# Editing a minibinder against a KTSC domain-containing protein

The surface the binder covers spans a helical stretch, strands and several loops of a KTSC domain-containing protein from Amycolatopsis azurea. It mixes polar and positively charged side chains with a few hydrophobic ones.

Target sequence: GDQRSPQARCPDNRGKLTPSESSPVNRQSVTSTNIASIGYDPQTRTLEIEFHNGRVYQYSGVSEATATALLNAASHGQHFNLYVKDRYTTRRIA

Starting design, an 83-residue minibinder: QSPEEILDSIKNGAKALILTGDITNEAIDERFDKANNVEGEVEDLKEEAGGDEEILKEIKRLERMIAEAMAAIKAVAEAKAAQ

The predicted pose of the binder on its target:
Amino acid sequence: GDQRSPQARCPDNRGKLTPSESSPVNRQSVTSTNIASIGYDPQTRTLEIEFHNGRVYQYSGVSEATATALLNAASHGQHFNLYVKDRYTTRRIA
Amino acid sequence: QSPEEILDSIKNGAKALILTGDITNEAIDERFDKANNVEGEVEDLKEEAGGDEEILKEIKRLERMIAEAMAAIKAVAEAKAAQ
């Protein structure tokens, strides 16, 4: 339905945007043995990474410069593990 | 896949993270790939274990082993990046 609303908009406070109602982060495929695709939303400062095993994680508070460096890296996997992993609040979404 | 099967996969994956021989960029990439996969398996096992204390105890041991191996891999990668 149009209302879709599936969401109980309500919220309890709610009413509004929640993580599940955020705009989707558009990802682009990359060539990497580990990472399948990478996306970044500058408005929410959210980096999203899909790994080839199907797991997907979001990283919060990531600057556009940091995301661009990862996307342009010679090795996406090394760059991620050296400069992104464990440095940002992380949420697994799949 | 049973919790025991996932646990065995994690044990094998953790052992494969140990650096041996010449440390090439390809070997580093392979270890980072395996680490991300085995860490995801640990997340999966925690969900499958429920409150099983013996499995959770083994997970903590494996997490420590993985973290130590990852620290070694990252140190080598950083040293090579600085050359």

The binder's second helix supplies most of the contacts, running from target Ser75 and Gln78, past Asn34 and Lys85, to Arg55, Tyr57 and Arg92. Its third helix rests on target Leu82.

All structures and binding changes here are computed, not measured in the lab. Each candidate is compared with the working design, the best one so far, and every edit is to the binder.

## Glu43→Tyr

What Glu43→Tyr produces is much weaker predicted binding. The glutamate, on the second helix, lies against target Tyr57, hydrogen-bonds to it and forms a salt bridge with target Arg92. Tyrosine only leans on Arg92. An uncharged ring apparently cannot replace a carboxylate that serves two partners, and Glu43 stays.

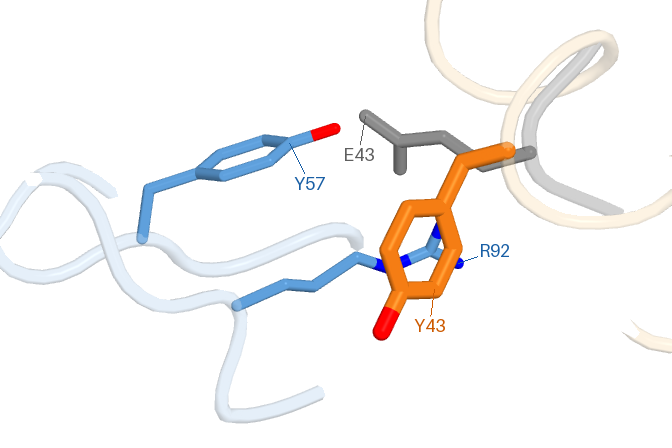
Glu43→Tyr beside target Tyr57 and Arg92, with the old side chain gray, the new one orange and target residues blue. These views use one predicted model apiece and draw its polar contacts as dashes; the text follows the consensus of the predictions, so the two can differ.

## Phe32→Thr, Asn36→Arg and Lys74→Ser

A quick look at Phe32→Thr, Asn36→Arg and Lys74→Ser: together they seem to hurt predicted binding badly. In the working design, Phe32 covers target Gln78 and Asn81, Asn36 hydrogen-bonds to target Asn34 and Lys85 while touching Phe51, and Lys74 rests on target Leu82.

The candidate has no reliable modelled position on the target. Shrinking two packing side chains and putting a positive charge near target Lys85 could each contribute. None of the edits is kept.

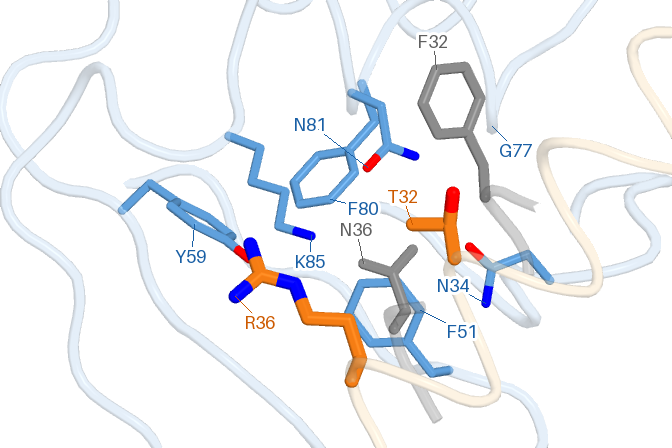
Asn36→Arg and Phe32→Thr, overlaid on the earlier pose, near target Asn34, Phe51, Asn81 and Lys85.

## Glu39→Leu and Lys74→His

The note on Glu39→Leu with Lys74→His: probably a much worse binder, by prediction. Glu39 forms a salt bridge with target Lys85, which leucine merely grazes, and binder Asn36 also loses its hydrogen bond to that lysine. On the third helix, His74 trades packing against target Leu82 for a hydrogen bond to the backbone of target Asn81.

The backbone of binder Gly40 gains a bond to target Arg55. Losing both polar partners of Lys85 may outweigh these gains, though neither edit is tested alone. The pair is dropped.

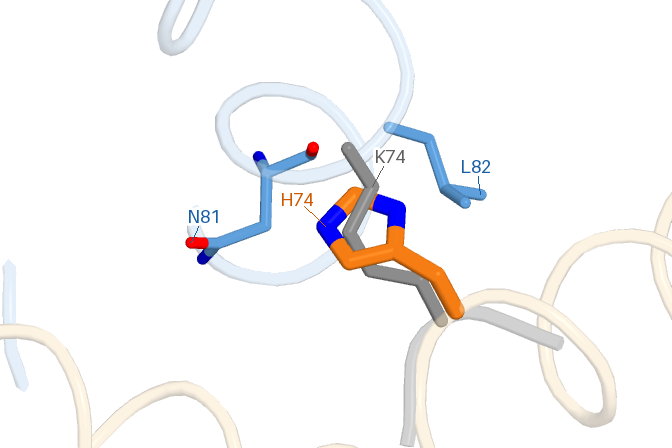
Lys74→His beside target Asn81 and Leu82.

## Asp29→Leu

Set against the working design, Asp29→Leu is predicted to underperform by a wide margin. Asp29, early in the second helix, hydrogen-bonds to target Ser75 and Gln78. Leucine's side chain can make neither bond, and the complex no longer settles into a dependable arrangement. This suggests that the aspartate anchors this end of the helix, and it stays.

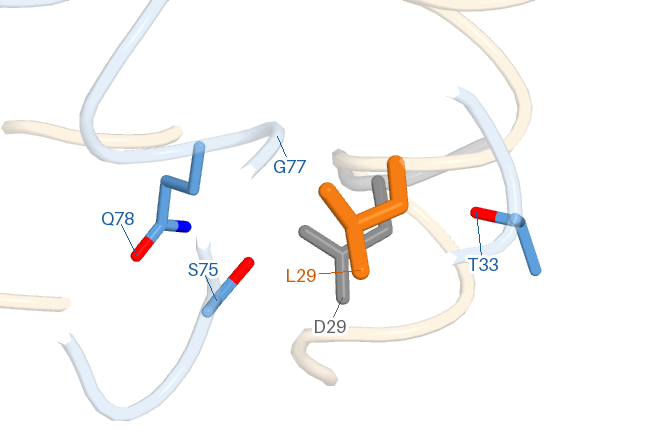
Asp29→Leu with target Thr33, Ser75, Gly77 and Gln78.

## Asn37→Asp

Asn37→Asp makes predicted binding weaker. Asn37, midway along the second helix, hydrogen-bonds to target Asn53 and Arg55, while aspartate keeps only the Asn53 bond. Nearby, binder Asp33 gains a bond to target Thr33 and binder Asn36 loses one to target Asn34.

An acid might seem a natural partner for Arg55, but no salt bridge appears. The neutral amide perhaps fits this network better, and it is retained.

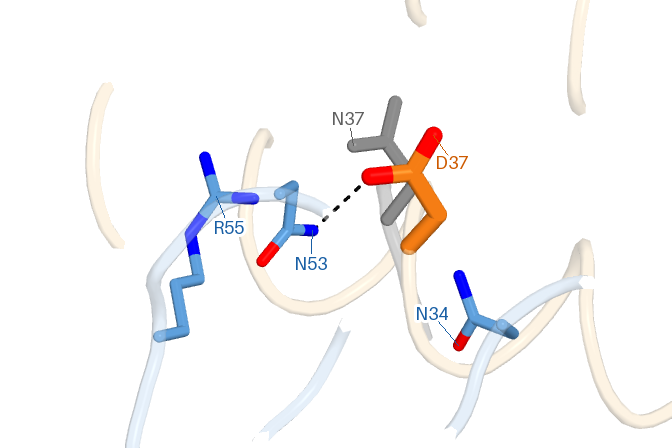
Asn37→Asp with target Asn34, Asn53 and Arg55.

## Asn36→Met

The predicted effect of Asn36→Met on binding is about neutral. Methionine gives up the hydrogen bonds to target Asn34 and Lys85, keeps the contact with Phe51, and spreads against Tyr57, Phe80 and Lys85. Packing by a flexible hydrophobic chain appears to repay the lost polar contacts. With no clear gain, the working design keeps Asn36.

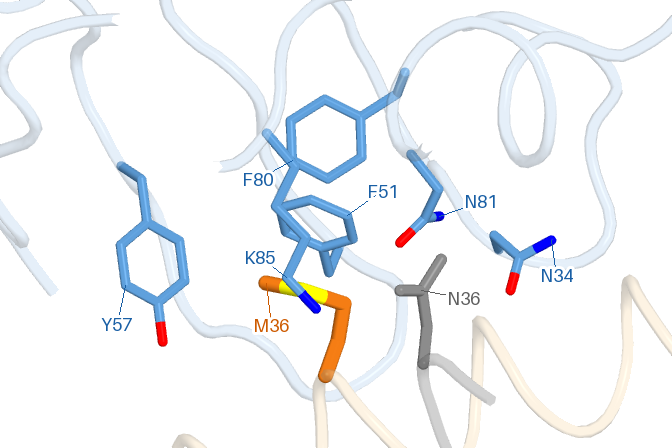
Asn36→Met among target Asn34, Phe51, Tyr57, Phe80 and Lys85.

## Asp29→Val and Glu43→Leu

Asp29→Val with Glu43→Leu produces far weaker predicted binding. The edits remove the carboxylate that bonds to target Ser75 and Gln78 and the one that engages target Tyr57 and Arg92. The binder's placement becomes too uncertain to assign new contacts. The result fits the earlier single edits at both positions, and both acids remain.

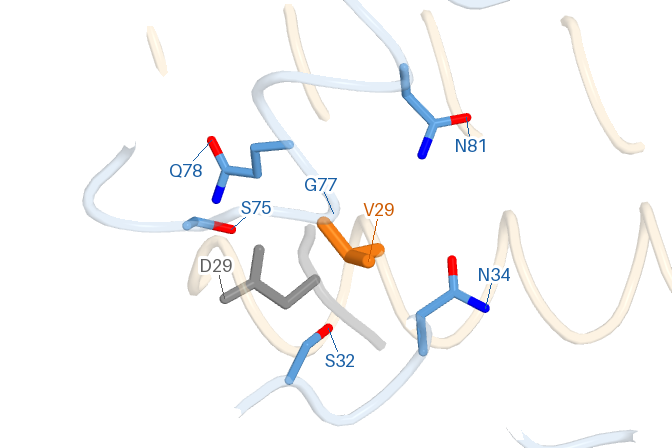
Asp29→Val, overlaid on the earlier pose, near target Ser75, Gly77 and Gln78.

## Asp33→Asn

A quick look at Asp33→Asn: it seems to help predicted binding. The aspartate sits against the target loop residues Thr33 and Asn34. Asparagine retains only the Asn34 contact, and binder Asp29 loses its bond to target Ser75.

These contacts do not explain the gain. Possibly a neutral amide is easier to bury here than a charge with no salt-bridge partner. Asn33 enters the working design.

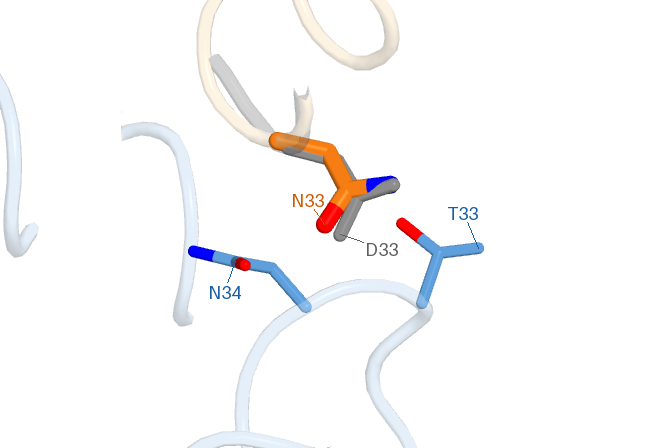
Asp33→Asn beside target Thr33 and Asn34.

## Glu39→Asp

The note on Glu39→Asp: probably a worse binder in the model. Both acids form the salt bridge with target Lys85, so the contacts alone do not account for the loss. Aspartate is one carbon shorter and generally less favorable in a helix, either of which could matter. Glu39 stays.

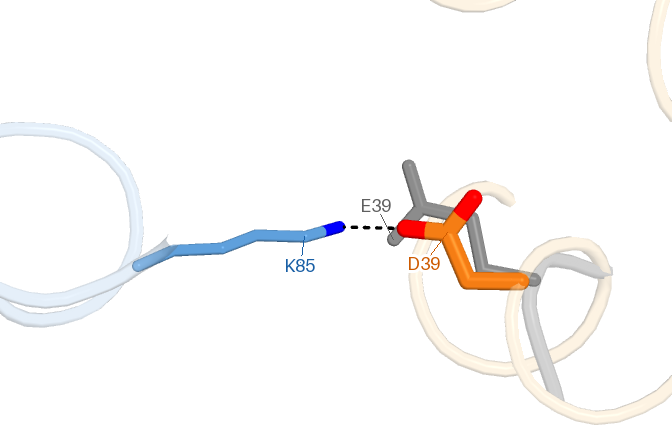
Glu39→Asp beside target Lys85.

## Asn25→Gln, Ala35→Gly and Asp44→Asn

Together, Asn25→Gln, Ala35→Gly and Asp44→Asn are predicted to fall far short of the working design. Asn25 and Ala35 only brush target Gln78 and Lys85, respectively, whereas Asp44 forms salt bridges with target Arg55 and Arg92.

No trustworthy docked arrangement emerges. Neutralizing Asp44 is a plausible cause, but glycine could also loosen the second helix. All three edits are discarded.

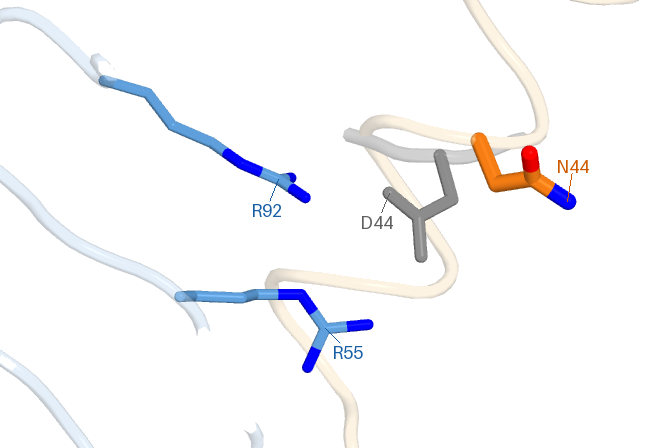
Asp44→Asn, overlaid on the earlier pose, with target Arg55 and Arg92.

## Asn37→Arg

Asn37→Arg makes predicted binding much weaker. In the current working design, Asn37 hydrogen-bonds to target Asn53. Arginine loses that bond and makes only glancing contact with target Asn53 and Arg55. A long, positive side chain probably sits poorly beside another arginine. With either charge faring worse here, Asn37 remains.

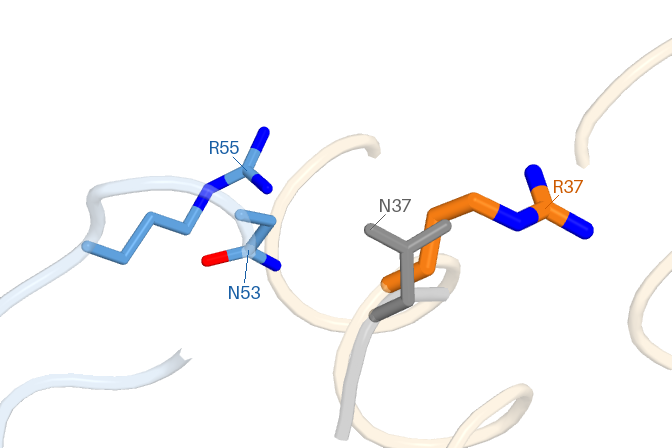
Asn37→Arg with target Asn53 and Arg55.

## Ile28→Gln and Asp29→Ala

The predicted effect of Ile28→Gln with Asp29→Ala is strongly detrimental. Both original residues lie against target Gln78, and Asp29 also hydrogen-bonds to it. The candidate replaces a hydrophobic surface with a polar one and removes the hydrogen-bond acceptor, leaving the binding geometry unresolved. Weakening the hold on Gln78 from two sides may be responsible. Neither edit is kept.

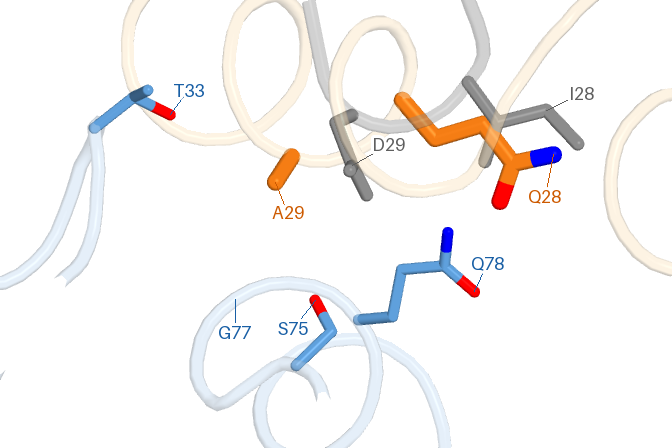
Asp29→Ala and Ile28→Gln, overlaid on the earlier pose, near target Ser75 and Gln78.

## Lys11→Arg and Ile18→Leu

What Lys11→Arg and Ile18→Leu produce is tighter predicted binding. Both sit on the first helix, and neither makes a lasting target contact before or after the change.

The differences appear on the second helix, where Asn25 gains a hydrogen bond to target Gln78, Asp29 regains its bond to target Ser75, and Asn33 now touches target Thr33. Binder Asn36 loses its bond to target Lys85. The effect is presumably indirect, perhaps through how the helices pack, and cannot be assigned to either edit. Both join the working design.

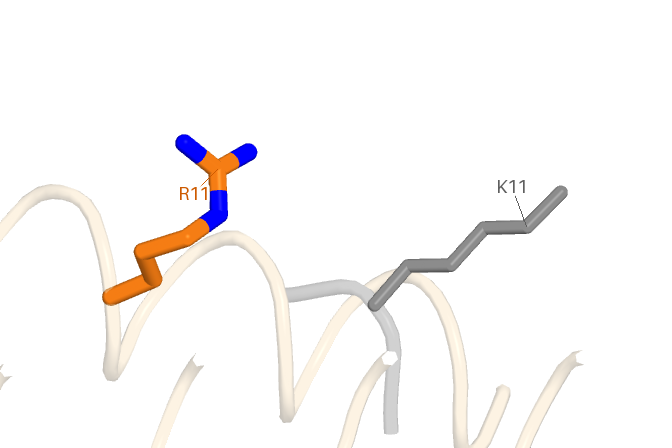
Lys11→Arg, with the old binder overlaid on the new pose and no target residue close enough to draw.

## Glu41→Asp, Glu43→Lys and Lys74→Ala

A quick look at Glu41→Asp, Glu43→Lys and Lys74→Ala: the set seems to hurt predicted binding severely. Asp41 turns a marginal contact with target Arg55 into a salt bridge. However, Lys43 holds neither target Tyr57 nor Arg92, and Ala74 scarcely reaches target Leu82. Binder Asn25, Asn33 and Asn36 also lose their respective contacts with target Gln78, Thr33 and Phe51.

Reversing the charge beside Arg92 is a likely contributor, given how Glu43→Tyr fares alone. The set is dropped.

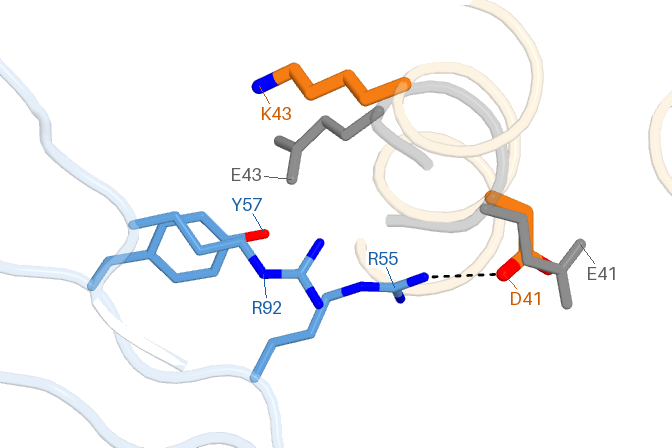
Glu43→Lys and Glu41→Asp with target Arg55, Tyr57 and Arg92.

## Asn36→Phe

The note on Asn36→Phe: probably a far worse binder, as modelled. Asn36 here rests on target Phe51, and phenylalanine adds contacts with target Tyr57 and Lys85. Its neighbors shift, though. Binder Phe32 leaves target Gln78 for Asn34, Phe80 and Lys85, while binder Asn33 comes off target Thr33 and Asn34.

Since methionine is tolerated in the starting design, the trouble is more likely the ring's rigid bulk than its hydrophobicity. Asn36 stays.

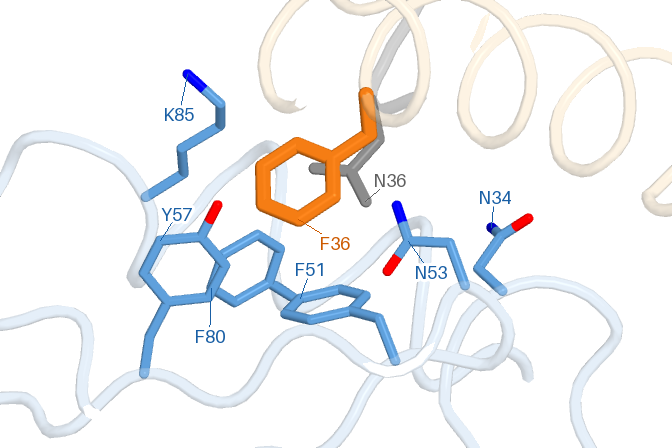
Asn36→Phe among target Asn34, Phe51, Tyr57, Phe80 and Lys85.

## Glu41→Gln, Glu47→Asn and Ala77→Val

As a set, Glu41→Gln, Glu47→Asn and Ala77→Val are predicted to outperform the working design. Position 41 still only skims target Arg55, and position 47 has no persistent target contact either way. On the third helix, Val77 rests on target Leu82 as alanine does.

Binder Asn36 gains a hydrogen bond to target Asn81 and loses its contact with Phe51, while binder Glu39 comes close to the like-charged target Asp86. Valine's larger hydrophobic surface may suit Leu82, but no candidate isolates it. All three edits are carried forward.

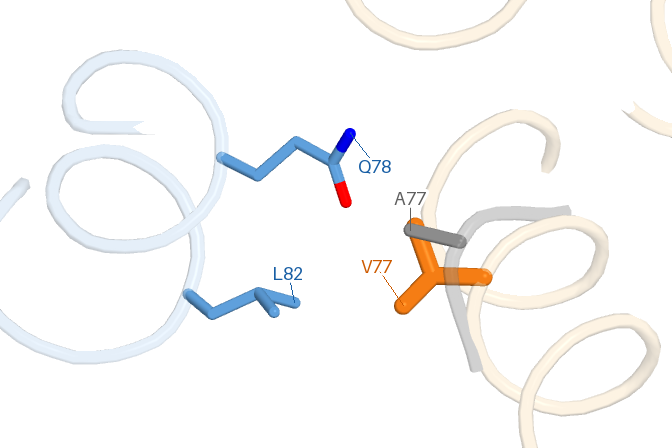
Ala77→Val with target Gln78 and Leu82.

## The final design

The best design overall carries Lys11→Arg, Ile18→Leu, Asp33→Asn, Glu41→Gln, Glu47→Asn and Ala77→Val. It is predicted to bind far better than the start, with a confidently modelled interface.

Final sequence: QSPEEILDSIRNGAKALLLTGDITNEAIDERFNKANNVEGQVEDLKNEAGGDEEILKEIKRLERMIAEAMAAIKAVVEAKAAQ

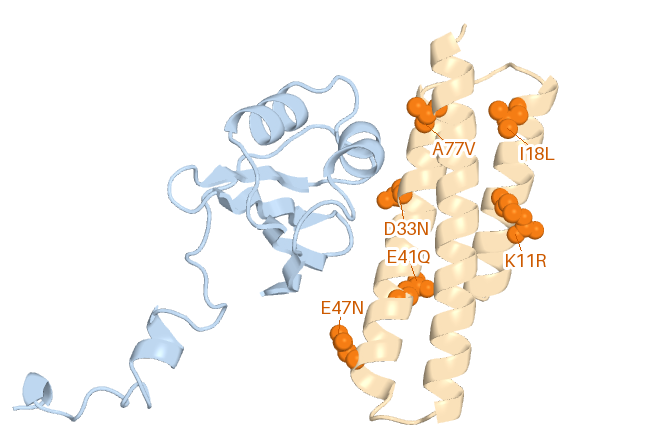
The whole final complex, with the target pale blue, the binder pale orange and side chains that differ from the start as orange spheres.

## What this target wants from a binder

The predictions favor a helix with well-placed acids: Asp29 for target Ser75 and Gln78, Glu39 for target Lys85, and Glu43 for target Tyr57 and Arg92. Asp44 pairs with target Arg55 and Arg92, though it is never edited alone.

Between the acids, the predictions favor compact neutral amides. Asn33 lies against target Thr33 and Asn34, Asn36 bonds to target Asn34 and Asn81, and Asn37 bonds to target Asn53. Methionine is also tolerated at position 36. Binder Asn25 and the Gly40 backbone add bonds to target Gln78 and Arg55, respectively.

Hydrophobic packing completes the modelled interface, although its individual contributions are untested. Ile28 and Phe32 meet target Gln78, Met70 meets target Lys85, and Val77 meets target Leu82.

The predictions disfavor replacing the acids at positions 29 and 43 with hydrophobic residues, shortening Glu39, placing either charge at 37, and putting phenylalanine at 36. Extra contacts are not enough to justify an edit, especially when neighboring side chains lose theirs.